# Shaping a minibinder against thymidylate kinase

The target is thymidylate kinase from Eubacteriales: MGKFYVIESGSDACGKATQSNLLYTHLKKDNKVLKVEFPNYKSATSSLVKMYLNGDFGKNPEDVNPYITSTFFAADRYATFKTEIEKYYNDDYIIIADRYTTSNMVYQAGKYDDIDEKNKFLDWLYDFEFNLYELPKPDKVFFLDLPFEISYKLMKNRSVKKGVDVDIHENSRDYLEKVYENAKFVAEKYGWCHIDCQENGCLKSVDDIHQLILNNL

The starting binder has 93 residues: QQFDTLGDLINAVLAILSDKESGLSPEEKIEKARELLESQESAESFPVQFALRQIDEMEAAFEAAGGDEAYEAARKKNAQEYENFYRKWRFAQ

Predicted complex (target, then binder):
């Protein structure tokens, strides 16, 4: 039975895909390694996720209950695991996942303000994906942590330097901050491996972040 | 130009569609937005394909009614579709 490593973050600015690729390249030297990304957009396994994103169940994010939305992403993970991952996992492959159940924990639980409702959802989600679906629990979750203010400033600086009149980042600020704060809460709750992506208020280099991940294998 | 994040790409598309200083016609703005999306290395990805479908829907709505009011209505609807998608995509990943 193999190992299951997850790369997760509370923001887009940390370079999850870059770090997943670097970890893959490093581990592939001496191991059998499979890298996967969720949702599995190239496959029919994500059909309900795509329907949700397309607005087939409502145009607004709030139109679908977080429990229901979470089942679409979980079904994609179950189907992908059974059809594309399980035989490699059972043949002692290291699996590197760019996102996983951790994204439901970060993004869907982030919709709850009340801590009792949030923990009730998280307890349900954990049992649903890891016990009912029997998805592998991660051996490690690497949480790429870039504080919201730094992450948001980086996103705004990229947009503002072109003088754009409409800024989707500004329109989403409150939601982005809420997601980040929940990501920190979930990371502490489940003991995720904290990867500090900032130094002195600046994003660390790609190589520095990669070394932090390697140091925590 | 290549964009590293969906948010920045969406902002660039919205800026093209809302530009009043370039002198471009509605048809030229729509095509310029489409060309930007199609030029991305990520062009075949689900979110970029969603964005392209919204450009097609905007074009169809504009062609059906015509005129500046039809363009502005289609543009505002497109902007709302992009915001709704981004909030779902970013927050449901």
């Amino acid at each position: 039975m193999g190992k299951f490593y997850v790369i997760e973050s509370g923001s887009d600015a940390c370079g999850k895909a870059t770090q997943s690729n670097l970890l893959y390249t490093h581990l592939k030297k001496d191991n059998k390694v499979l890298k996967v990304e969720f949702p599995n957009y190239k496959s029919a396994t994500s059909s309900l996720v795509k329907m949700y994103l397309n607005g087939d169940f409502g145009k607004n994010p709030e139109d679908v209950n977080p429990y229901i939305t979470s089942t679409f992403f979980a079904a994609d993970r179950y189907a992908t695991f059974k059809t594309e991952i399980e035989k490699y996992y059972n043949d002692d492959y290291i699996i590197i996942a760019d996102r996983y159940t951790t994204s439901n924990m970060v993004y869907q639980a982030g919709k709850y303000d009340d801590i009792d409702e949030k923990n009730k959802f998280l307890d349900w989600l954990y049992d649903f994906e890891f016990n009912l679906y029997e998805l592998p629990k991660p051996d490690k979750v690497f949480f790429l942590d870039l504080p919201f203010e730094i992450s948001y400033k980086l996103m705004k600086n990229r947009s503002v330097k072109k003088g754009v009149d409409v800024d989707i980042h500004e329109n989403s600020r409150d939601y982005l901050e809420k997601v980040y704060e929940n990501a920190k809460f979930v990371a502490e709750k489940y003991g995720w491996c904290h990867i500090d992506c900032q130094e002195n208020g600046c994003l660390k280099s790609v190589d520095d972040i990669h070394q932090l991940i390697l140091n925590n294998l | 130009q290549q964009f590293d994040t969906l948010g920045d790409l969406i902002n660039a598309v919205l800026a093209i569609l809302s530009d009043k200083e370039s002198g471009l016609s509605p048809e030229e703005k729509i095509e310029k937005a489409r060309e930007l999306l199609e030029s991305q290395e990520s062009a075949e990805s689900f979110p970029v394909q969603f964005a392209l479908r919204q450009i097609d829907e905007m074009e169809a709505a504009f062609e059906a009614a015509g005129g500046d009011e039809a363009y502005e209505a289609a543009r505002k609807k497109n902007a709302q579709e992009y915001e709704n998608f981004y909030r779902k995509w970013r927050f449901a990943q």

The site spans several patches of the target. Binder helix 1 lies against the target stretch from R158 to H169, while helix 3 meets target Y41, K50, L53 and N54. Helix 4 runs between target L53 and P61 on one side and target I168, Y175 and L176 on the other, and the binder's tail reaches target R99 and Y107.

All structures and outcomes here are computed predictions, not measurements. Each mutant is compared with the parent, the best design up to that point, and every substitution is in the binder.

## Helix 4 and its surroundings

The first mutant carries F85→M, replacing a ring that rests against target L53. Placed in the parent, it shifts predicted binding unfavorably. The methionine only grazes L53, which suggests that a flexible chain covers this leucine less well than a broad ring does. F85 stays.

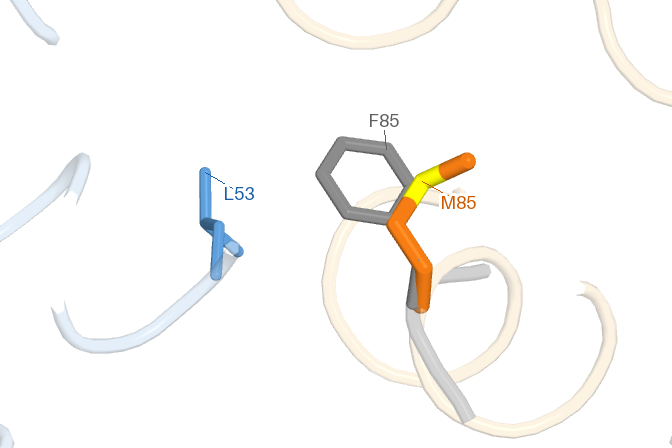
F85→M beside target L53, with the old side chain in gray, the new one in orange and the target in blue. In every panel, a dashed line is a polar contact in that particular model; a bond that most other predictions lack is treated as absent in the text.

R90→I replaces an arginine that forms a salt bridge with target D12 and leans on target L176. According to the model, it probably boosts affinity. Isoleucine keeps the L176 contact and gives up the salt bridge. Elsewhere, the backbone of binder A92 gains a hydrogen bond to target Y41, while salt bridges to target K59 and E62 lapse. A compact nonpolar side chain of this shape may fit beside L176 better than a long charged one. This mutant becomes the parent.

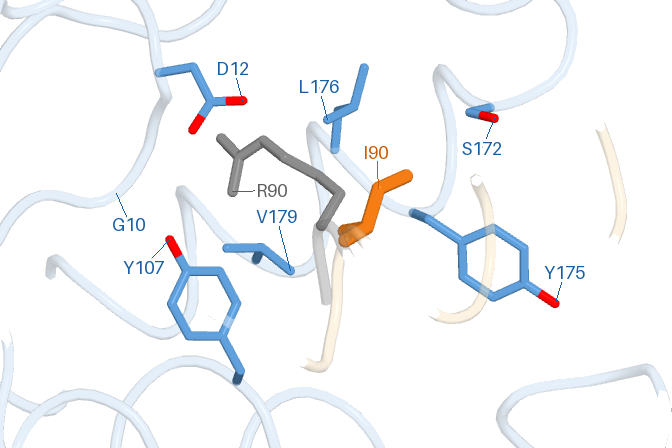
R90→I among target residues including D12, Y175, L176 and V179.

W89→Y shrinks an aromatic side chain that touches target Y41 and L53. In its presence, modelled binding appears unaffected. Tyrosine holds only L53, but binder A92 now meets target Y52 and binder Q93 hydrogen-bonds to target R99, perhaps offsetting the loss. The parent keeps W89.

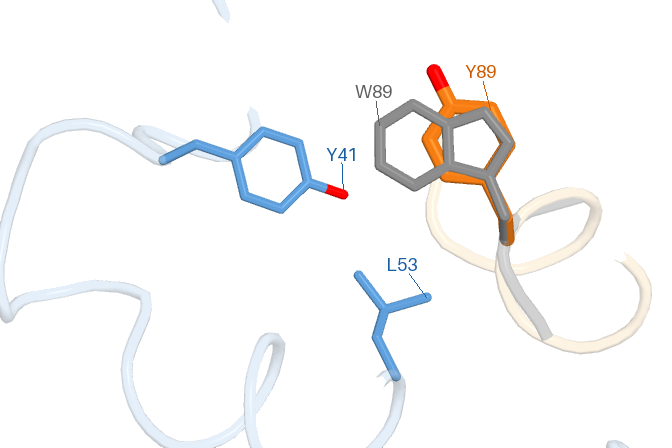
W89→Y with target Y41 and L53.

The next mutant combines F3→Y, D8→G and K88→L. F3, in the opening loop, has no stable partner, and D8, in helix 1, forms a salt bridge with target R158. K88 lies across target Y52, L53, K59, N60 and P61, hydrogen-bonding to the K59 backbone. The computed change in binding is an increase.

L88 covers the same residues without the hydrogen bond. Y3 brushes target R158 and V160, G8 scarcely reaches target S159 and H169, and binder I90 gains contact with target Y175. Leucine plausibly fills its niche without the cost of partly burying a charge, but no substitution is tested alone, so the credit cannot be assigned. All three pass into the new parent.

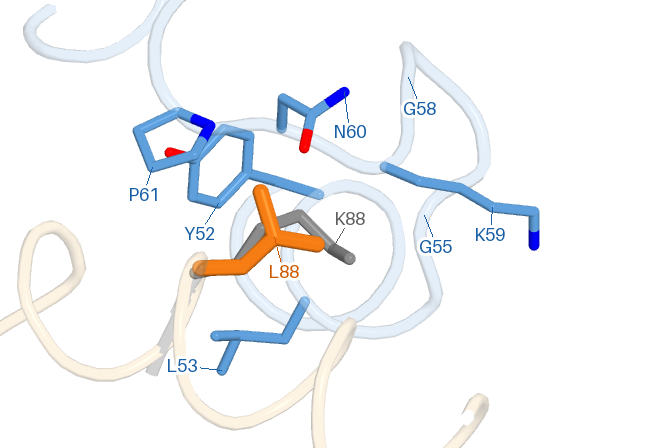
K88→L with target residues including Y52, L53, K59, N60 and P61.

## Positions away from the contact surface

A73→E adds a charge at a helix 4 position with no lasting target contact. Predicted affinity stays about the same. The glutamate finds no partner either, which probably explains the result, and it is not retained.

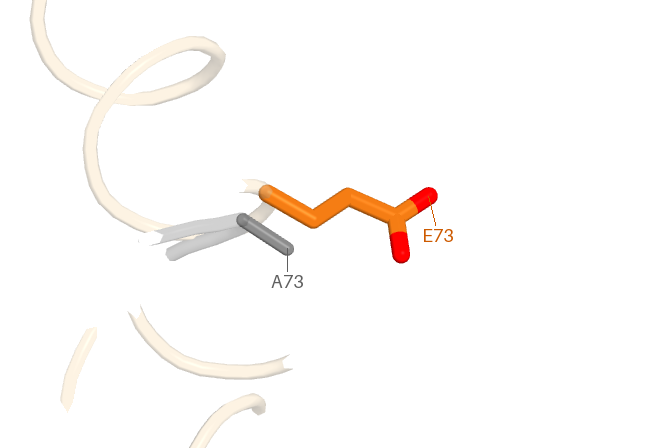
A73→E, with no target residue near enough to draw.

E35→A removes a charge from helix 2, also out of contact with the target. The model puts this mutant roughly on par with the parent. Alanine likewise touches nothing on the target, so the interface presumably does not sense the change. E35 remains.

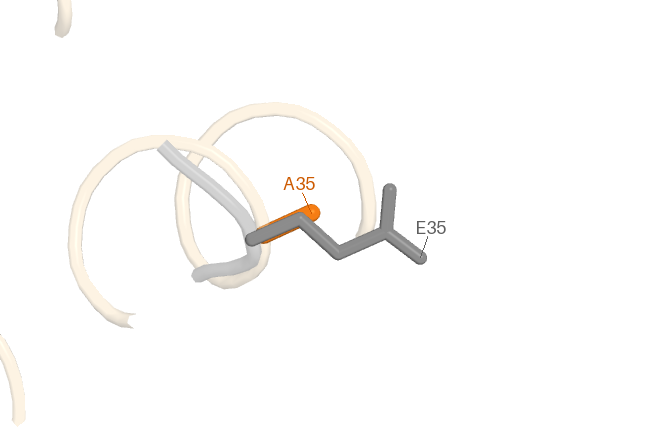
E35→A, with no target residue close enough to appear.

## The tail and the end of helix 4

Q93→I alters the terminal residue, which hydrogen-bonds to target R99 and lies against both it and target Y107. Introduced into the parent, it moves predicted binding in the unfavorable direction. Isoleucine keeps the Y107 contact and bonds to R99 through its backbone, but no longer nestles against the arginine. A polar amide seems the better neighbor for this charged residue, and Q93 stays.

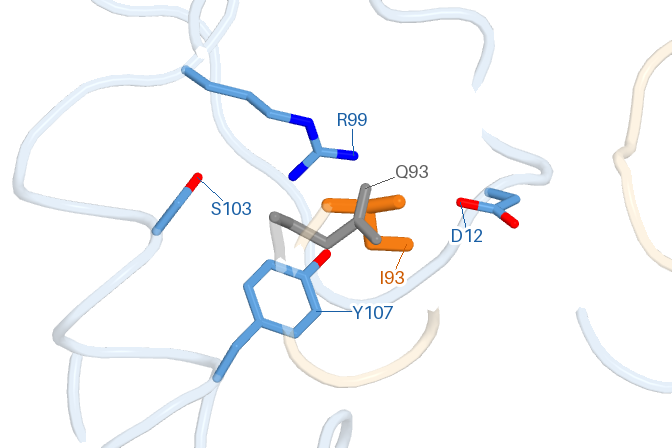
Q93→I with target D12, R99, S103 and Y107.

E21→Q, R87→Y and F91→I come together. E21, in a loop, just reaches target K162. R87 hydrogen-bonds to target N60 and the K59 backbone and rests on target P61 and Y175. F91 sits among target P61, Y107, K111, Y175 and V179, its backbone bonded to target Q108. By the model's estimate, the combination probably lowers affinity.

Q21 has no stable contact, and Y87 touches target P61 and S172. I91 loses target Y107, V179 and the Q108 bond, so it may be too short for the pocket, though this mutant cannot separate the causes. The parent is unchanged.

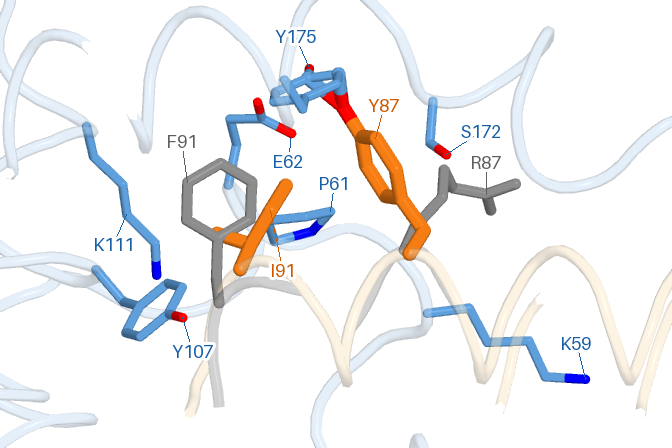
F91→I and R87→Y with target residues including P61, Y107, K111, S172 and Y175.

R87→Y is next made alone, removing the arginine that bonds to target K59 and N60. Modelled binding appears unaffected. Tyrosine retains target P61 and Y175, adds target N171 and S172, and hydrogen-bonds to the N171 backbone, apparently an even trade. This points toward F91→I as the liability in the preceding mutant, although E21→Q or a combined effect is not excluded. R87 is kept.

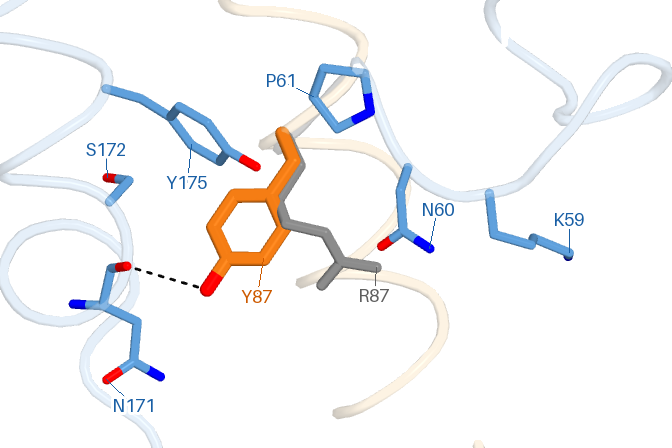
R87→Y with target K59, N60, P61, N171, S172 and Y175.

## Helices 1 and 3 at the interface

Another mutant joins N11→W, F46→E and E81→Y. N11, in helix 1, hydrogen-bonds to target S159, D167, H169 and the I168 backbone. F46, in helix 3, covers target Y41, K50 and L53, while E81, in helix 4, grazes target K59. The computed result is a large decrease in binding.

W11 spreads over the target loop and bonds to its backbone at V166, but the asparagine's network is gone. E46 loses target L53, and Y81 has no steady partner. Disrupting a polar anchor and a nonpolar patch together could explain the size of the drop. None of the three is kept.

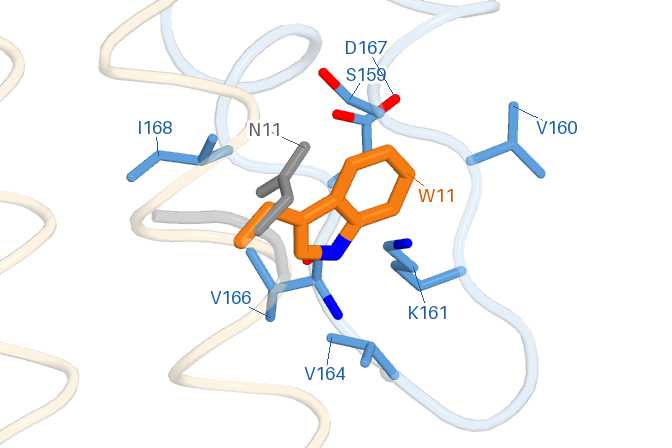
N11→W with target residues including S159, V160, V164, V166 and D167.

N11→E revisits that hydrogen-bonding position, accompanied by I16→V, at a helix 1 position without target contact, and E83→L, where helix 4 meets target V166 and I168. Predicted affinity is essentially unchanged.

E11 bonds to target H169 and the N157 backbone, but brings its negative charge near target D167. L83 keeps the old contacts and adds target N171, while V16 remains uninvolved. Gains and losses may cancel, so the result does not show that any one substitution is harmless. The parent stands.

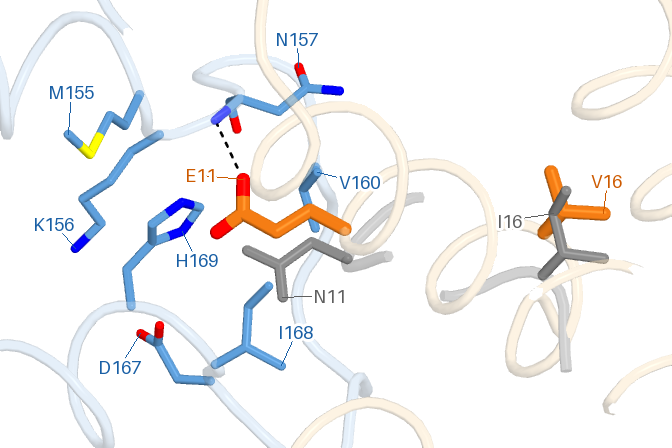
N11→E and I16→V with target residues including N157, D167, I168 and H169.

F46→E alone removes the ring that covers target Y41, K50 and L53. This mutant is predicted to bind more loosely than the parent. Glutamate still touches Y41 and K50, but forms no salt bridge with the lysine and loses L53. Binder W89 also parts from target Y41, and binder R75 from target D165. The patch seems to prefer a nonpolar ring, and F46 stays. The drop is smaller than with N11→W and E81→Y present, suggesting that those added harm, more plausibly through N11→W.

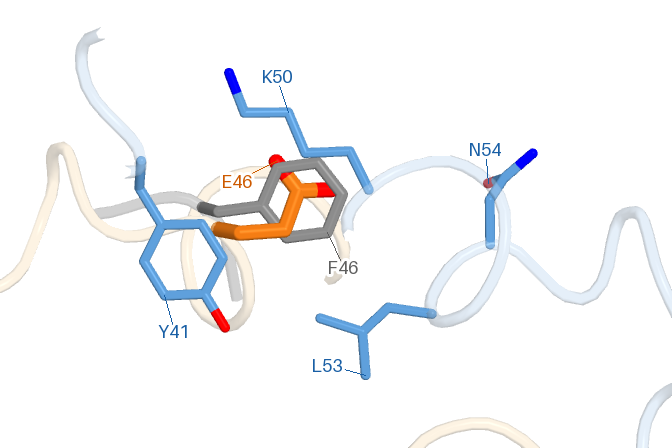
F46→E with target Y41, K50, L53 and N54.

## The outer surface

E35→A and E38→Q in helix 2 are combined with A73→E in helix 4, all at positions lacking stable target contacts. Together they leave predicted binding about where it was. The new side chains do not engage the target either, the likely reason for the indifference, and none is carried forward.

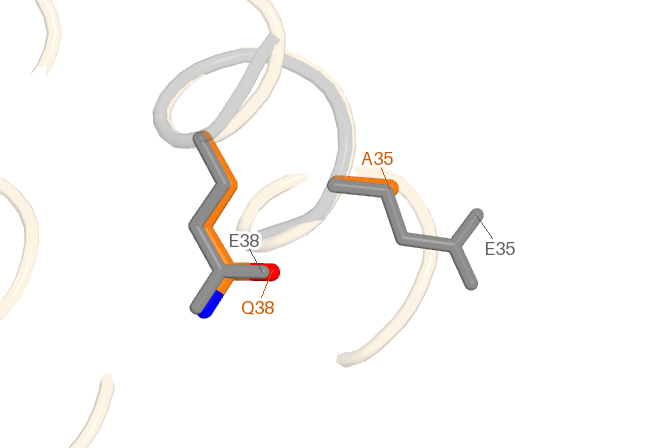
E35→A and E38→Q, with no target residue within drawing range.

## Helix 4 against target I168 to L176

Y86→W enlarges a ring lying on target I168 and S172. According to the model, it probably does not alter affinity. Tryptophan still rests on I168 and hydrogen-bonds to its backbone and to S172. The contacts do not explain why these added bonds bring no gain. Y86 is retained.

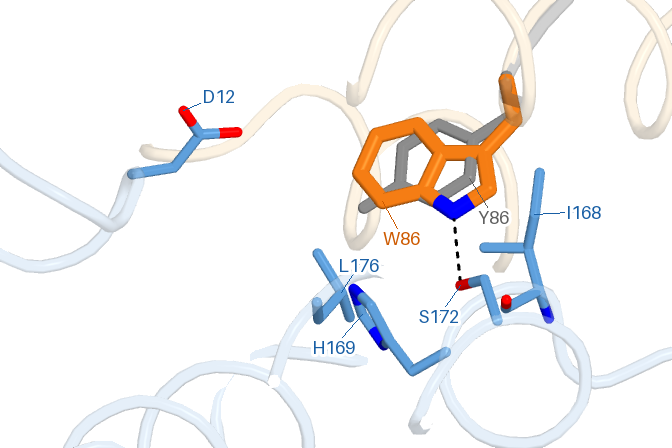
Y86→W with target D12, I168, H169, S172 and L176.

I90→L moves the branch point of a side chain that touches target Y175 and L176. With leucine present, modelled binding appears diminished. L90 keeps L176 but loses Y175. Because the two side chains match in size and are both nonpolar, shape is the likely cause. I90 stays.

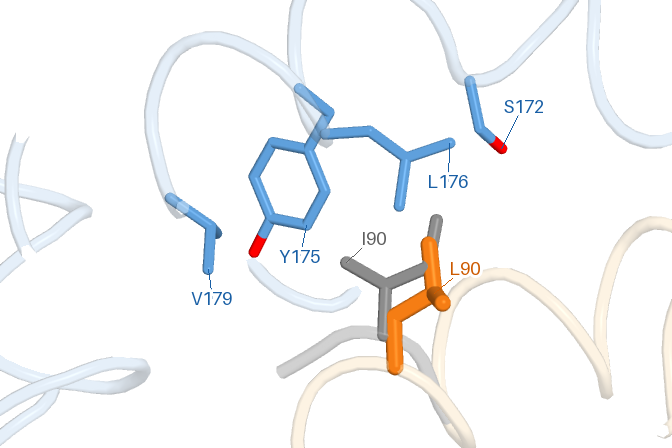
I90→L with target S172, Y175, L176 and V179.

## The whole interface

The best design carries F3→Y, D8→G, K88→L and R90→I. It is predicted to bind better than the starting binder, and its interface is modelled with confidence.

Its sequence is: QQYDTLGGLINAVLAILSDKESGLSPEEKIEKARELLESQESAESFPVQFALRQIDEMEAAFEAAGGDEAYEAARKKNAQEYENFYRLWIFAQ

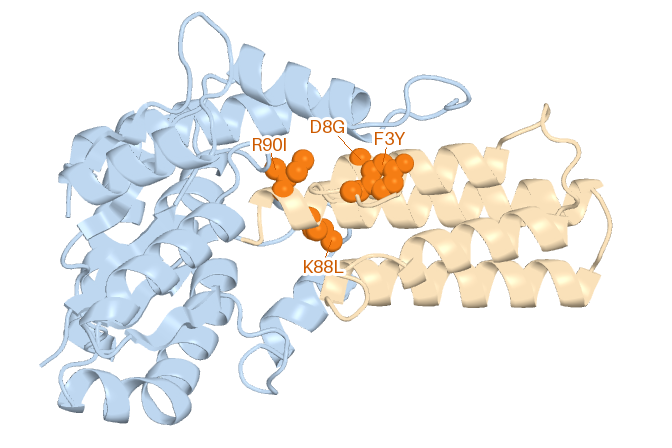
The final complex, with the target in pale blue, the binder in pale orange and the side chains that differ from the start as orange spheres.

The predictions favor a largely nonpolar face on binder helix 4, closely fitted to the target. They prefer phenylalanine to methionine at 85, against target L53, and isoleucine to arginine or leucine at 90, against target Y175 and L176. Binder L88 beside target Y52 and P61, and binder F91 in the pocket reaching target Y107 and V179, also seem favored, though that evidence comes from combined substitutions. On helix 3, the ring of F46 completes the cover over target L53.

Polar side chains are favored at particular anchors: binder Q93 beside target R99 and, less certainly, binder N11 among target S159, D167 and H169. The starting salt bridges from binder positions 8 and 90 appear dispensable. Binder positions 86 and 89 accept another aromatic residue and 87 accepts tyrosine, while the changes at 35, 38 and 73 offer no predicted gain. The predictions argue against an acid at 46, a nonpolar replacement such as isoleucine at 93, and probably a bulky ring at 11 or a shorter side chain at 91.